Reading the interface of a thioredoxin minibinder

The starting design is a 90-residue minibinder that lays two helices against a thioredoxin from a Betaproteobacteria bacterium. All structures here are computed, and whether a change helps or harms binding is a prediction that no experiment has checked.

Target sequence: MLIRCPHCKIKNRIPEDRLDEALQCGRCHQTIFEGAVVDLSESEWADIANHSNRLMVIDFWAEWCGPCKTMAPQFEIVASQLPAIRFAKINTDLAPNLSSTLAIRSIPTLLLWKNGRELDRRAGAMPASALRAWLERHGSDRS

Starting design: NIEEIIKILEKALEIIAEKIDKLQKKIEKIEIELAKIKKSSDDKSDEDQIKKIANLISLYMILEHIIDILEEIQMALMRLYRKFKKIANQ

Folding the sequences together gives this model.
Amino acid sequence: MLIRCPHCKIKNRIPEDRLDEALQCGRCHQTIFEGAVVDLSESEWADIANHSNRLMVIDFWAEWCGPCKTMAPQFEIVASQLPAIRFAKINTDLAPNLSSTLAIRSIPTLLLWKNGRELDRRAGAMPASALRAWLERHGSDRS
Amino acid sequence: NIEEIIKILEKALEIIAEKIDKLQKKIEKIEIELAKIKKSSDDKSDEDQIKKIANLISLYMILEHIIDILEEIQMALMRLYRKFKKIANQ
């Protein structure tokens, strides 16, 4: 599949059976899925959903959405702090079929995905601290 | 014309997104206040706490209902916006 590097924007060919590895961009050598937010198309999401078992959080957004744009830098901050979780964003105006299939009723919506299924979702913009707390609730064993 | 309709839809979507965001922030404040009440306990204040909790839950439910309506509107406008964007790209 072809995935755009979040740093230099070059497309990288990634075999489906290596998708869950720690992958580096062939051009800039930075990690693709760790510490940054990957911009996914509808078809790239479909490939990841079918072939990846990694925990991923997806920010559904659009250009007209003021709260989405306010949250975006907060989402980037948490991505840099939690490199074990994969962070992605999907422009809903460029992914209408996916938005319908996932029943995205409003934006921003954050979707938590693992093993081919939705684990949780949160509608509405949130600051980095709330986003981190939400993600840690799903990613930690607690007594 | 189509471009004017697209601009009207963009503006409507922006406004609704801002309204939903503001209401969600009010809900977050209610959730925080409810959590604070849970941490305090006093037999003398039980009746007042029950009344305060009931009022906060009522407000929470009203805000959630309003958000649900606004989300329905946003979803409908998003579909319409995409339809007109597709026509304009013909």
């Amino acid at each position: 599949m072809l995935i755009r590097c979040p740093h230099c924007k070059i497309k990288n060919r990634i075999p489906e059976d290596r998708l869950d590895e720690a992958l580096q961009c062939g051009r800039c050598h930075q990690t693709i899925f760790e510490g940054a937010v990957v911009d996914l198309s509808e078809s790239e999401w479909a490939d990841i959903a079918n072939h990846s078992n990694r925990l991923m959080v997806i920010d559904f957004w659009a250009e007209w959405c003021g709260p989405c744009k306010t949250m975006a830098p907060q989402f980037e901050i948490v991505a840099s702090q939690l490199p074990a979780i994969r962070f992605a964003k999907i422009n809903t105006d460029l992914a209408p079929n996916l938005s319908s299939t996932l029943a995205i009723r409003s934006i921003p919506t954050l979707l938590l995905w693992k093993n081919g299924r939705e684990l949780d979702r949160r509608a509405g913009a949130m600051p980095a601290s709330a986003l981190r707390a939400w993600l840690e609730r799903h990613g930690s064993d607690r007594s | 014309n189509i471009e004017e309709i697209i601009k009207i839809l963009e503006k409507a979507l922006e406004i609704i997104a801002e309204k939903i965001d503001k209401l969600q922030k009010k809900i977050e404040k209610i959730e925080i206040e409810l959590a604070k009440i849970k941490k305090s306990s006093d037999d003398k204040s039980d009746e007042d706490q029950i009344k305060k909790i009931a009022n906060l839950i009522s407000l929470y439910m009203i805000l959630e209902h309003i958000i649900d309506i606004l989300e329905e509107i946003q979803m409908a406008l998003m579909r319409l916006y995409r339809k007109f964007k597709k026509i304009a790209n013909q």

On the binder's first helix, Leu13 and Glu14 rest against the target's Trp64, while Ala17, Glu18 and Asp21 gather around its Pro67. The second helix meets Trp64 through Gln74, Met78 and Tyr81. It also follows a target loop, where Asp68, Glu71 and Glu72 form salt bridges with Arg105, and Glu71 and Gln74 make hydrogen bonds to Ser106 and the Ile107 backbone, respectively. Farther along, the binder's Arg82 reaches the target's Thr92, Asp93 and Pro96.

Each variant makes one or two swaps in the working design, the best one so far, and is compared with it.

1. What happens when the binder takes the swap Gln74His? The modelled interaction gets much weaker. Glutamine lies against the target's Trp64 and Ser106 and hydrogen-bonds to the backbone of Ile107, whereas the histidine variant cannot be placed on the target with confidence. Histidine can form hydrogen bonds too, but its rigid ring probably cannot match the reach and angle of glutamine's flexible amide. Gln74 stays.

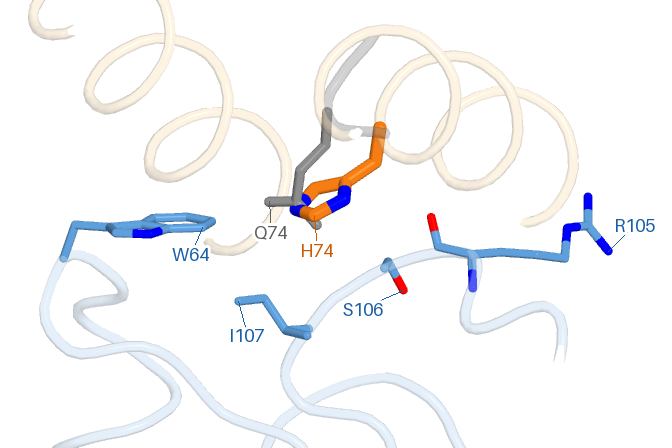
Gln74His beside the target's Trp64, Arg105, Ser106 and Ile107, with the old side chain in gray, the new one in orange and target residues in blue. Only one of the repeated predictions is pictured each time, with dashes for its possible hydrogen bonds; the text goes by what most predictions agree on, which may be fewer bonds.

2. How does the first helix respond to Ala17Glu together with Glu18Gln? This variant is a far poorer predicted binder. Both original residues touch the target's Pro67, and after the swaps no reliable binding arrangement emerges. A long, charged glutamate may not fit where alanine's methyl group meets the proline ring, although the loss of charge at position 18 could also matter. Neither swap is kept.

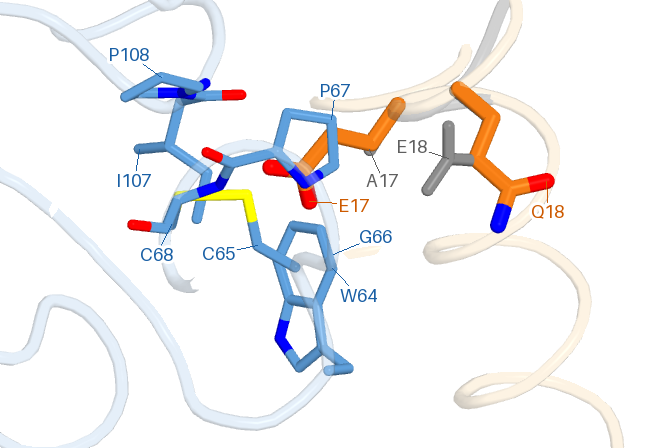
Ala17Glu and Glu18Gln, with the variant laid onto the earlier pose near the target's Trp64, Gly66 and Pro67.

3. What comes of placing two aromatic rings side by side with Gln74Phe and Met75Tyr? The modelled interaction is greatly weakened. Gln74 gives up its contacts with the target's Trp64, Ser106 and Ile107, and position 75 leaves Arg105. The binder settles differently, with Phe74 against the target's Pro73, Glu76 and Ile77, and Tyr75 against Glu76. The shift suggests that the original site suits this bulky pair poorly, and the working design is unchanged.

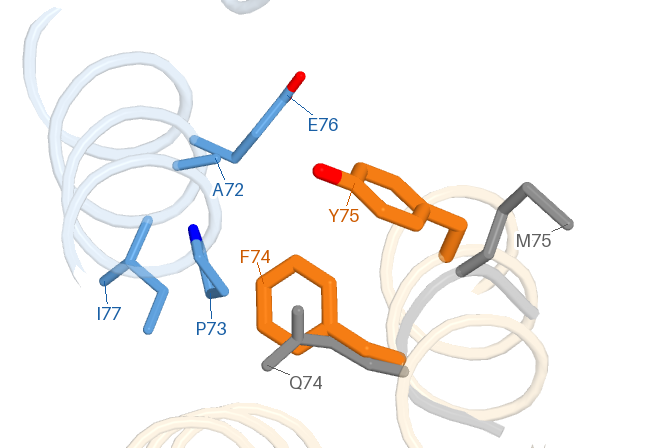
Gln74Phe and Met75Tyr, with the old binder laid onto the new pose by the target's Pro73, Glu76 and Ile77.

4. How much difference does Leu13Ala make? It gives a much poorer predicted binder. Leucine presses against the target's Trp64, and with alanine the complex has no dependable pose. A tryptophan ring offers a broad nonpolar surface that a lone methyl group presumably cannot cover, and the trimming might also loosen the binder's own helices. Leu13 is retained.

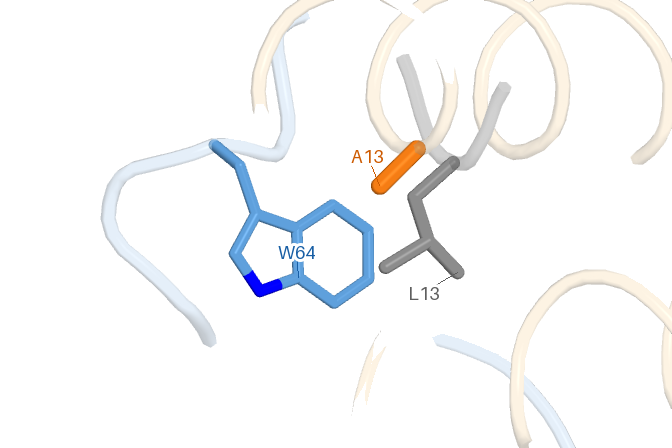
Leu13Ala next to the target's Trp64.

5. Where does the pairing of Leu13Met and Arg82Ile lead? Here the modelled interaction gets far weaker. In the working design, Leu13 meets the target's Trp64, while Arg82 hydrogen-bonds to the Thr92 backbone, forms a salt bridge with Asp93 and touches Pro96. The variant's position on the target is uncertain. Isoleucine can supply neither polar bond, which is a plausible cause, but methionine also changes the shape offered to Trp64. Both swaps are dropped.

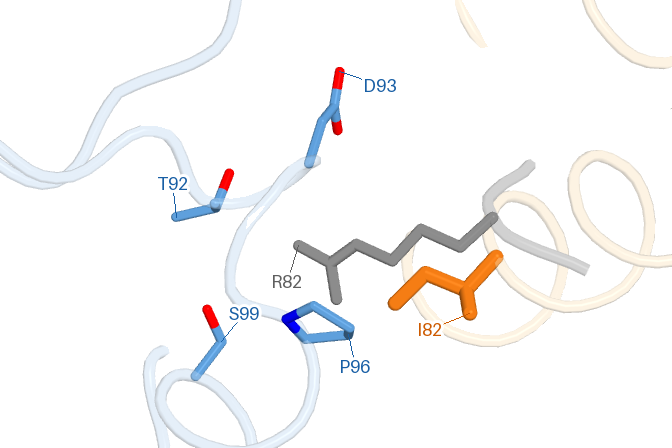
Arg82Ile near the target's Thr92, Asp93, Pro96 and Ser99.

6. What do Glu10Arg and Gln24Tyr do on the first helix? They make a better predicted binder. Glu10 only grazes the target's Trp64, and Gln24 only grazes Ala123. Now Arg10 lies against Trp64, and Tyr24 against Ala123 and Gly124. Arginine's long chain and flat, charged tip are good general partners for an aromatic ring, and tyrosine can cover the backbone that small residues leave exposed. Either swap or both could account for the gain, and this variant becomes the working design.

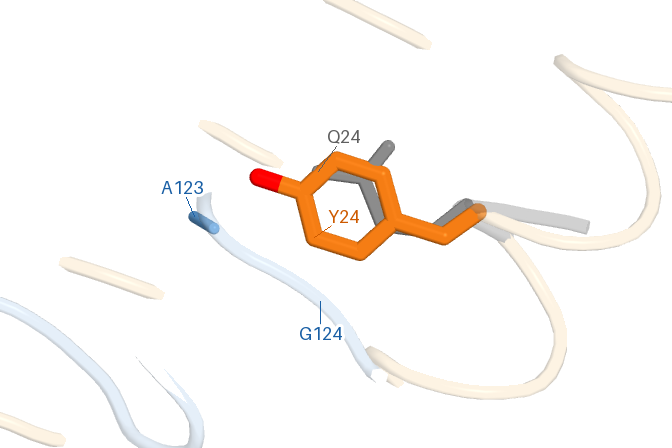
Gln24Tyr beside the target's Ala123 and Gly124.

7. What is the effect of Met75Asp on the second helix? The modelled interaction gets stronger. Like methionine, aspartate touches the target's Arg105, and the backbone-to-backbone hydrogen bond between the two positions persists. Nearby, the binder's Met78 gains contact with Arg105, while Glu71 stops lying against it but keeps its salt bridge. Asp75 shows no salt bridge of its own, so the benefit may come from extra negative charge near the arginine, or from a shorter side chain letting its neighbors settle. Asp75 joins the working design.

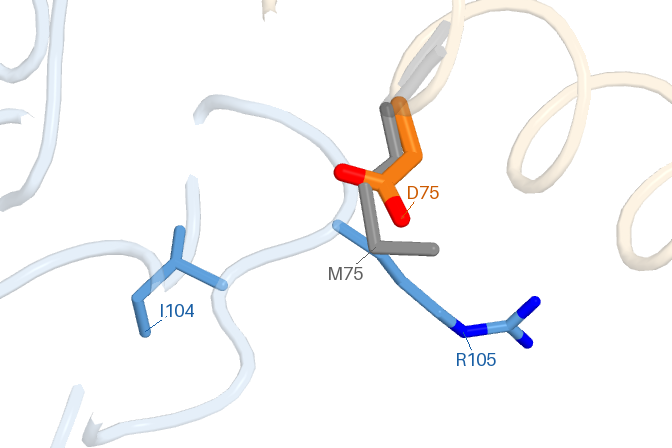
Met75Asp beside the target's Ile104 and Arg105.

8. How does the design fare with Ala35Asp and Lys85Arg? The modelled interaction stays about the same. Position 35 makes no lasting contact with the target as either residue. Lys85 makes none either, but Arg85 forms a salt bridge with the target's Asp93. The new bridge may add little because the binder's Arg82 already pairs with that aspartate, and exposed charges are well served by water anyway. The swaps are not carried forward.

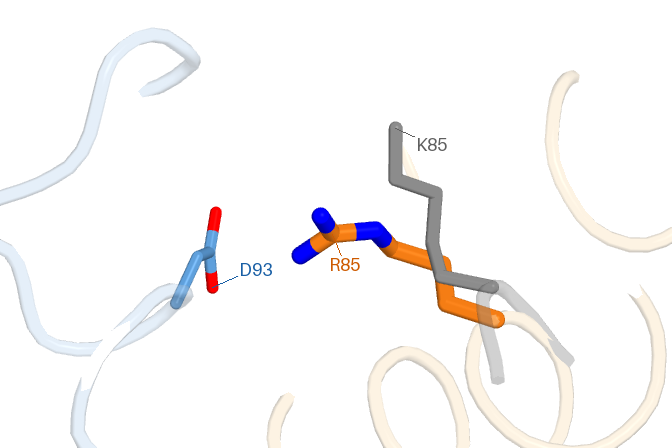
Lys85Arg and the target's Asp93.

9. What follows when Tyr24Glu is combined with Tyr81His? The result is a far poorer predicted binder. Tyr24 covers the target's Ala123 and Gly124, but glutamate only skims them and Ala125. Tyr81 rests on the target's Trp64 and Asp93, which histidine merely brushes. The binder's Arg82 also loses its hold on Thr92 and its salt bridge with Asp93. Smaller, more polar side chains seem to loosen both ends of the interface, though the cost cannot be divided between them. Both tyrosines remain.

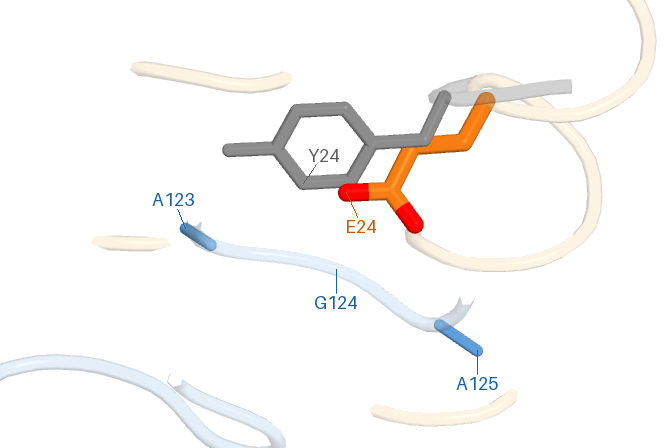
Tyr24Glu near the target's Ala123, Gly124 and Ala125.

10. How do Leu13Pro and Arg82Thr play out? With these the modelled interaction gets much weaker. Leu13's contact with the target's Trp64 and Arg82's bonds to Thr92 and Asp93 give way to a complex with no trustworthy arrangement. Proline lacks the backbone hydrogen that a helix needs and tends to kink it, while threonine is short and uncharged. Either could explain the loss, and neither is adopted.

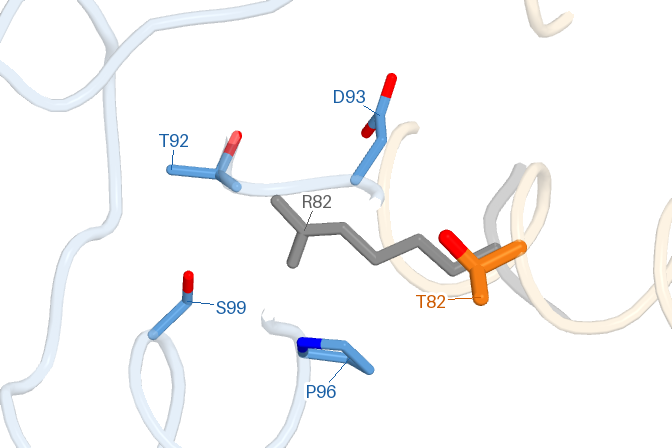
Arg82Thr, with the variant laid onto the earlier pose by the target's Thr92, Asp93, Pro96 and Ser99.

11. What results from joining Leu13Met with Gln74Phe? This too is a much poorer predicted binder. Met13 still touches the target's Trp64, and Phe74 lies against Trp64, Arg105, Ser106 and Ile107, but the hydrogen bond to the Ile107 backbone is gone. The binder's Tyr81 gains a hydrogen bond to Asp93. Meanwhile the target's Arg105 loses its salt bridge with Glu71, its backbone bond with Asp75 and its contact with Met78. The ring at position 74 probably disturbs the polar fit along this loop, though Met13 may share the blame. The working design stands.

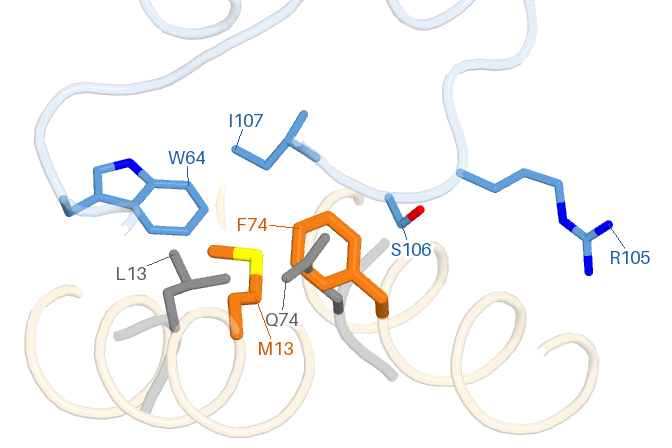
Gln74Phe and Leu13Met with the target's Trp64, Arg105, Ser106 and Ile107.

12. What about Leu13Lys alongside Glu71Asp? The modelled interaction weakens sharply. Before the swaps, Leu13 meets the target's Trp64, and Glu71 bridges to Arg105 and hydrogen-bonds to Ser106. Afterwards the binder has no clear placement. Aspartate keeps the charge but is one carbon shorter, perhaps too short to serve both partners, and lysine brings a charge to a nonpolar contact. The pair is set aside.

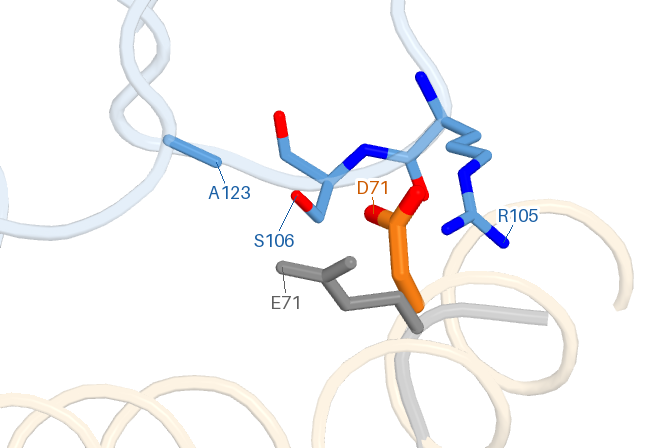
Glu71Asp, with the variant laid onto the earlier pose near the target's Arg105, Ser106 and Ala123.

13. What does Ala35Asp do on its own? It leaves the modelled interaction essentially unchanged. Neither alanine nor aspartate stays in touch with the target, so the new charge probably has nothing there to act on. This also suggests that position 35 was not masking a benefit from Arg85 in variant 8. The working design keeps Ala35.

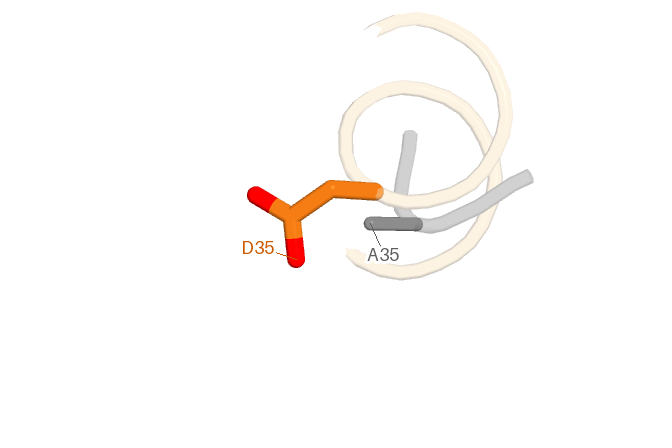
Ala35Asp, with no target residue close enough to be drawn.

14. How does the binder take Tyr24Ile plus Glu71Tyr? It becomes a far poorer predicted binder. Tyr24 had covered the target's Ala123 and Gly124, and Glu71 had linked Arg105 and Ser106, but no convincing pose is found for the variant. Isoleucine lacks tyrosine's broad face, and tyrosine at position 71 cannot form the salt bridge. Together with variant 12, this hints that position 71 needs both charge and length, although it is never changed alone. Neither swap goes forward.

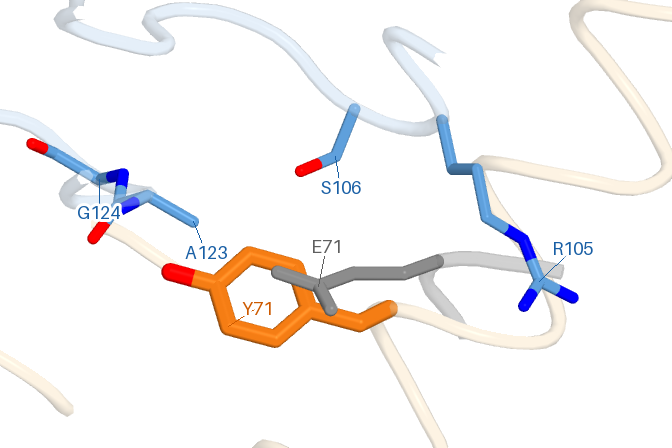
Glu71Tyr near the target's Arg105, Ser106, Ala123 and Gly124.

15. What changes with Asp21Phe and Glu72Met? The modelled interaction gets far weaker. Asp21 sits against the target's Pro67, whereas Phe21, in an altered pose, meets the target's Thr70, Met71, Ala125, Met126 and Pro127. Glu72 by now makes only glancing contact with Arg105, and methionine there finds no regular partner. The phenyl ring may draw the binder toward another nonpolar patch at the expense of its original fit, and the lost charge near Arg105 could contribute. Both acidic residues stay.

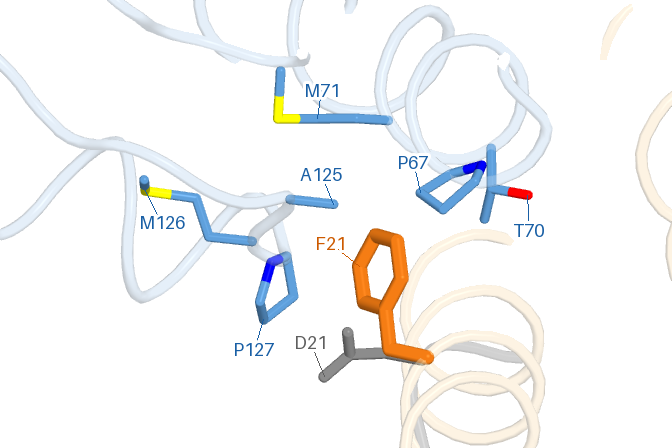
Asp21Phe, with the old binder laid onto the new pose by the target's Pro67, Thr70, Met71, Ala125, Met126 and Pro127.

16. What is the consequence of Glu31Gln? The variant is about as good a predicted binder as the working design. Position 31 has no sustained contact with the target before or after, which probably explains why removing its charge matters so little. Glu31 is left in place.

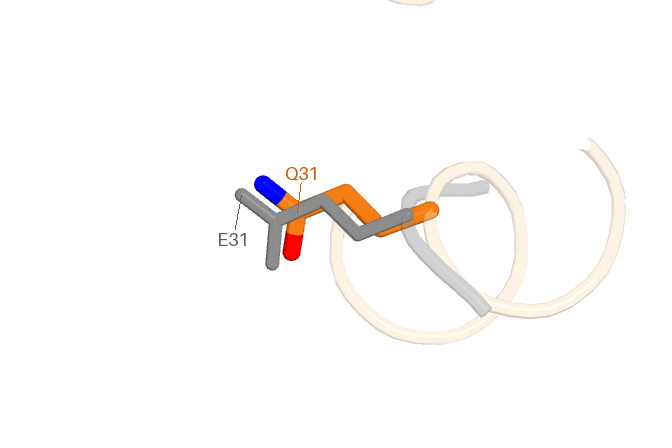
Glu31Gln, with no target residue near enough to appear.

The best design overall is variant 7, which carries Glu10Arg, Gln24Tyr and Met75Asp. It is a far better predicted binder than the starting design, and its interface is modelled with confidence.

Final design: NIEEIIKILRKALEIIAEKIDKLYKKIEKIEIELAKIKKSSDDKSDEDQIKKIANLISLYMILEHIIDILEEIQDALMRLYRKFKKIANQ

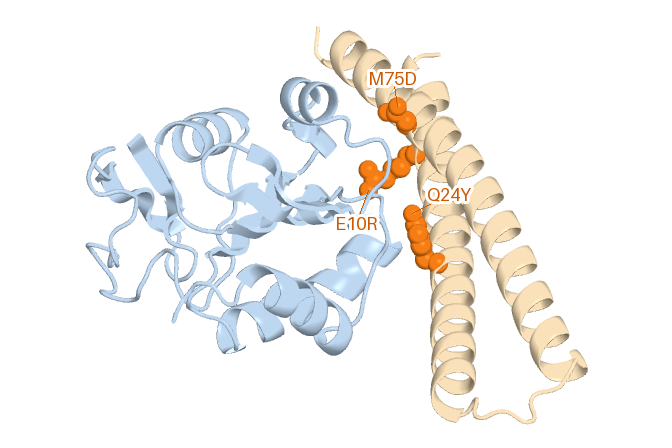
The whole final complex, with the target in pale blue, the binder in pale orange and the side chains that differ from the start as orange spheres.

For this target, the predictions favor a binder that closely surrounds Trp64, using Leu13, Met78 and Tyr81 with Arg10 and Glu14 alongside. Against the target's Pro67 they favor keeping the small Ala17 and its neighbors Glu18 and Asp21, and over Ala123 and Gly124 a broad ring such as Tyr24. The support for Arg10 and Tyr24 is joint, since they arrive together.

Along the target's Arg105 loop, the predictions favor acidic residues at binder positions 68, 71 and 75, with glutamate's length at 71, and Gln74 to bond with the Ile107 backbone. At the target's Thr92 and Asp93, they favor the long, positively charged Arg82.

The clearest things to avoid, each shown by a single swap, are trimming Leu13 to alanine and replacing Gln74 with histidine. Paired swaps also caution against other substitutes at 13, phenylalanine at 21 or 74, a large charged residue at 17, smaller side chains at 24 and 81, and giving up Glu71 or Arg82. Changing the charge at positions 31 and 35, or adding another partner for the target's Asp93, brings no predicted gain.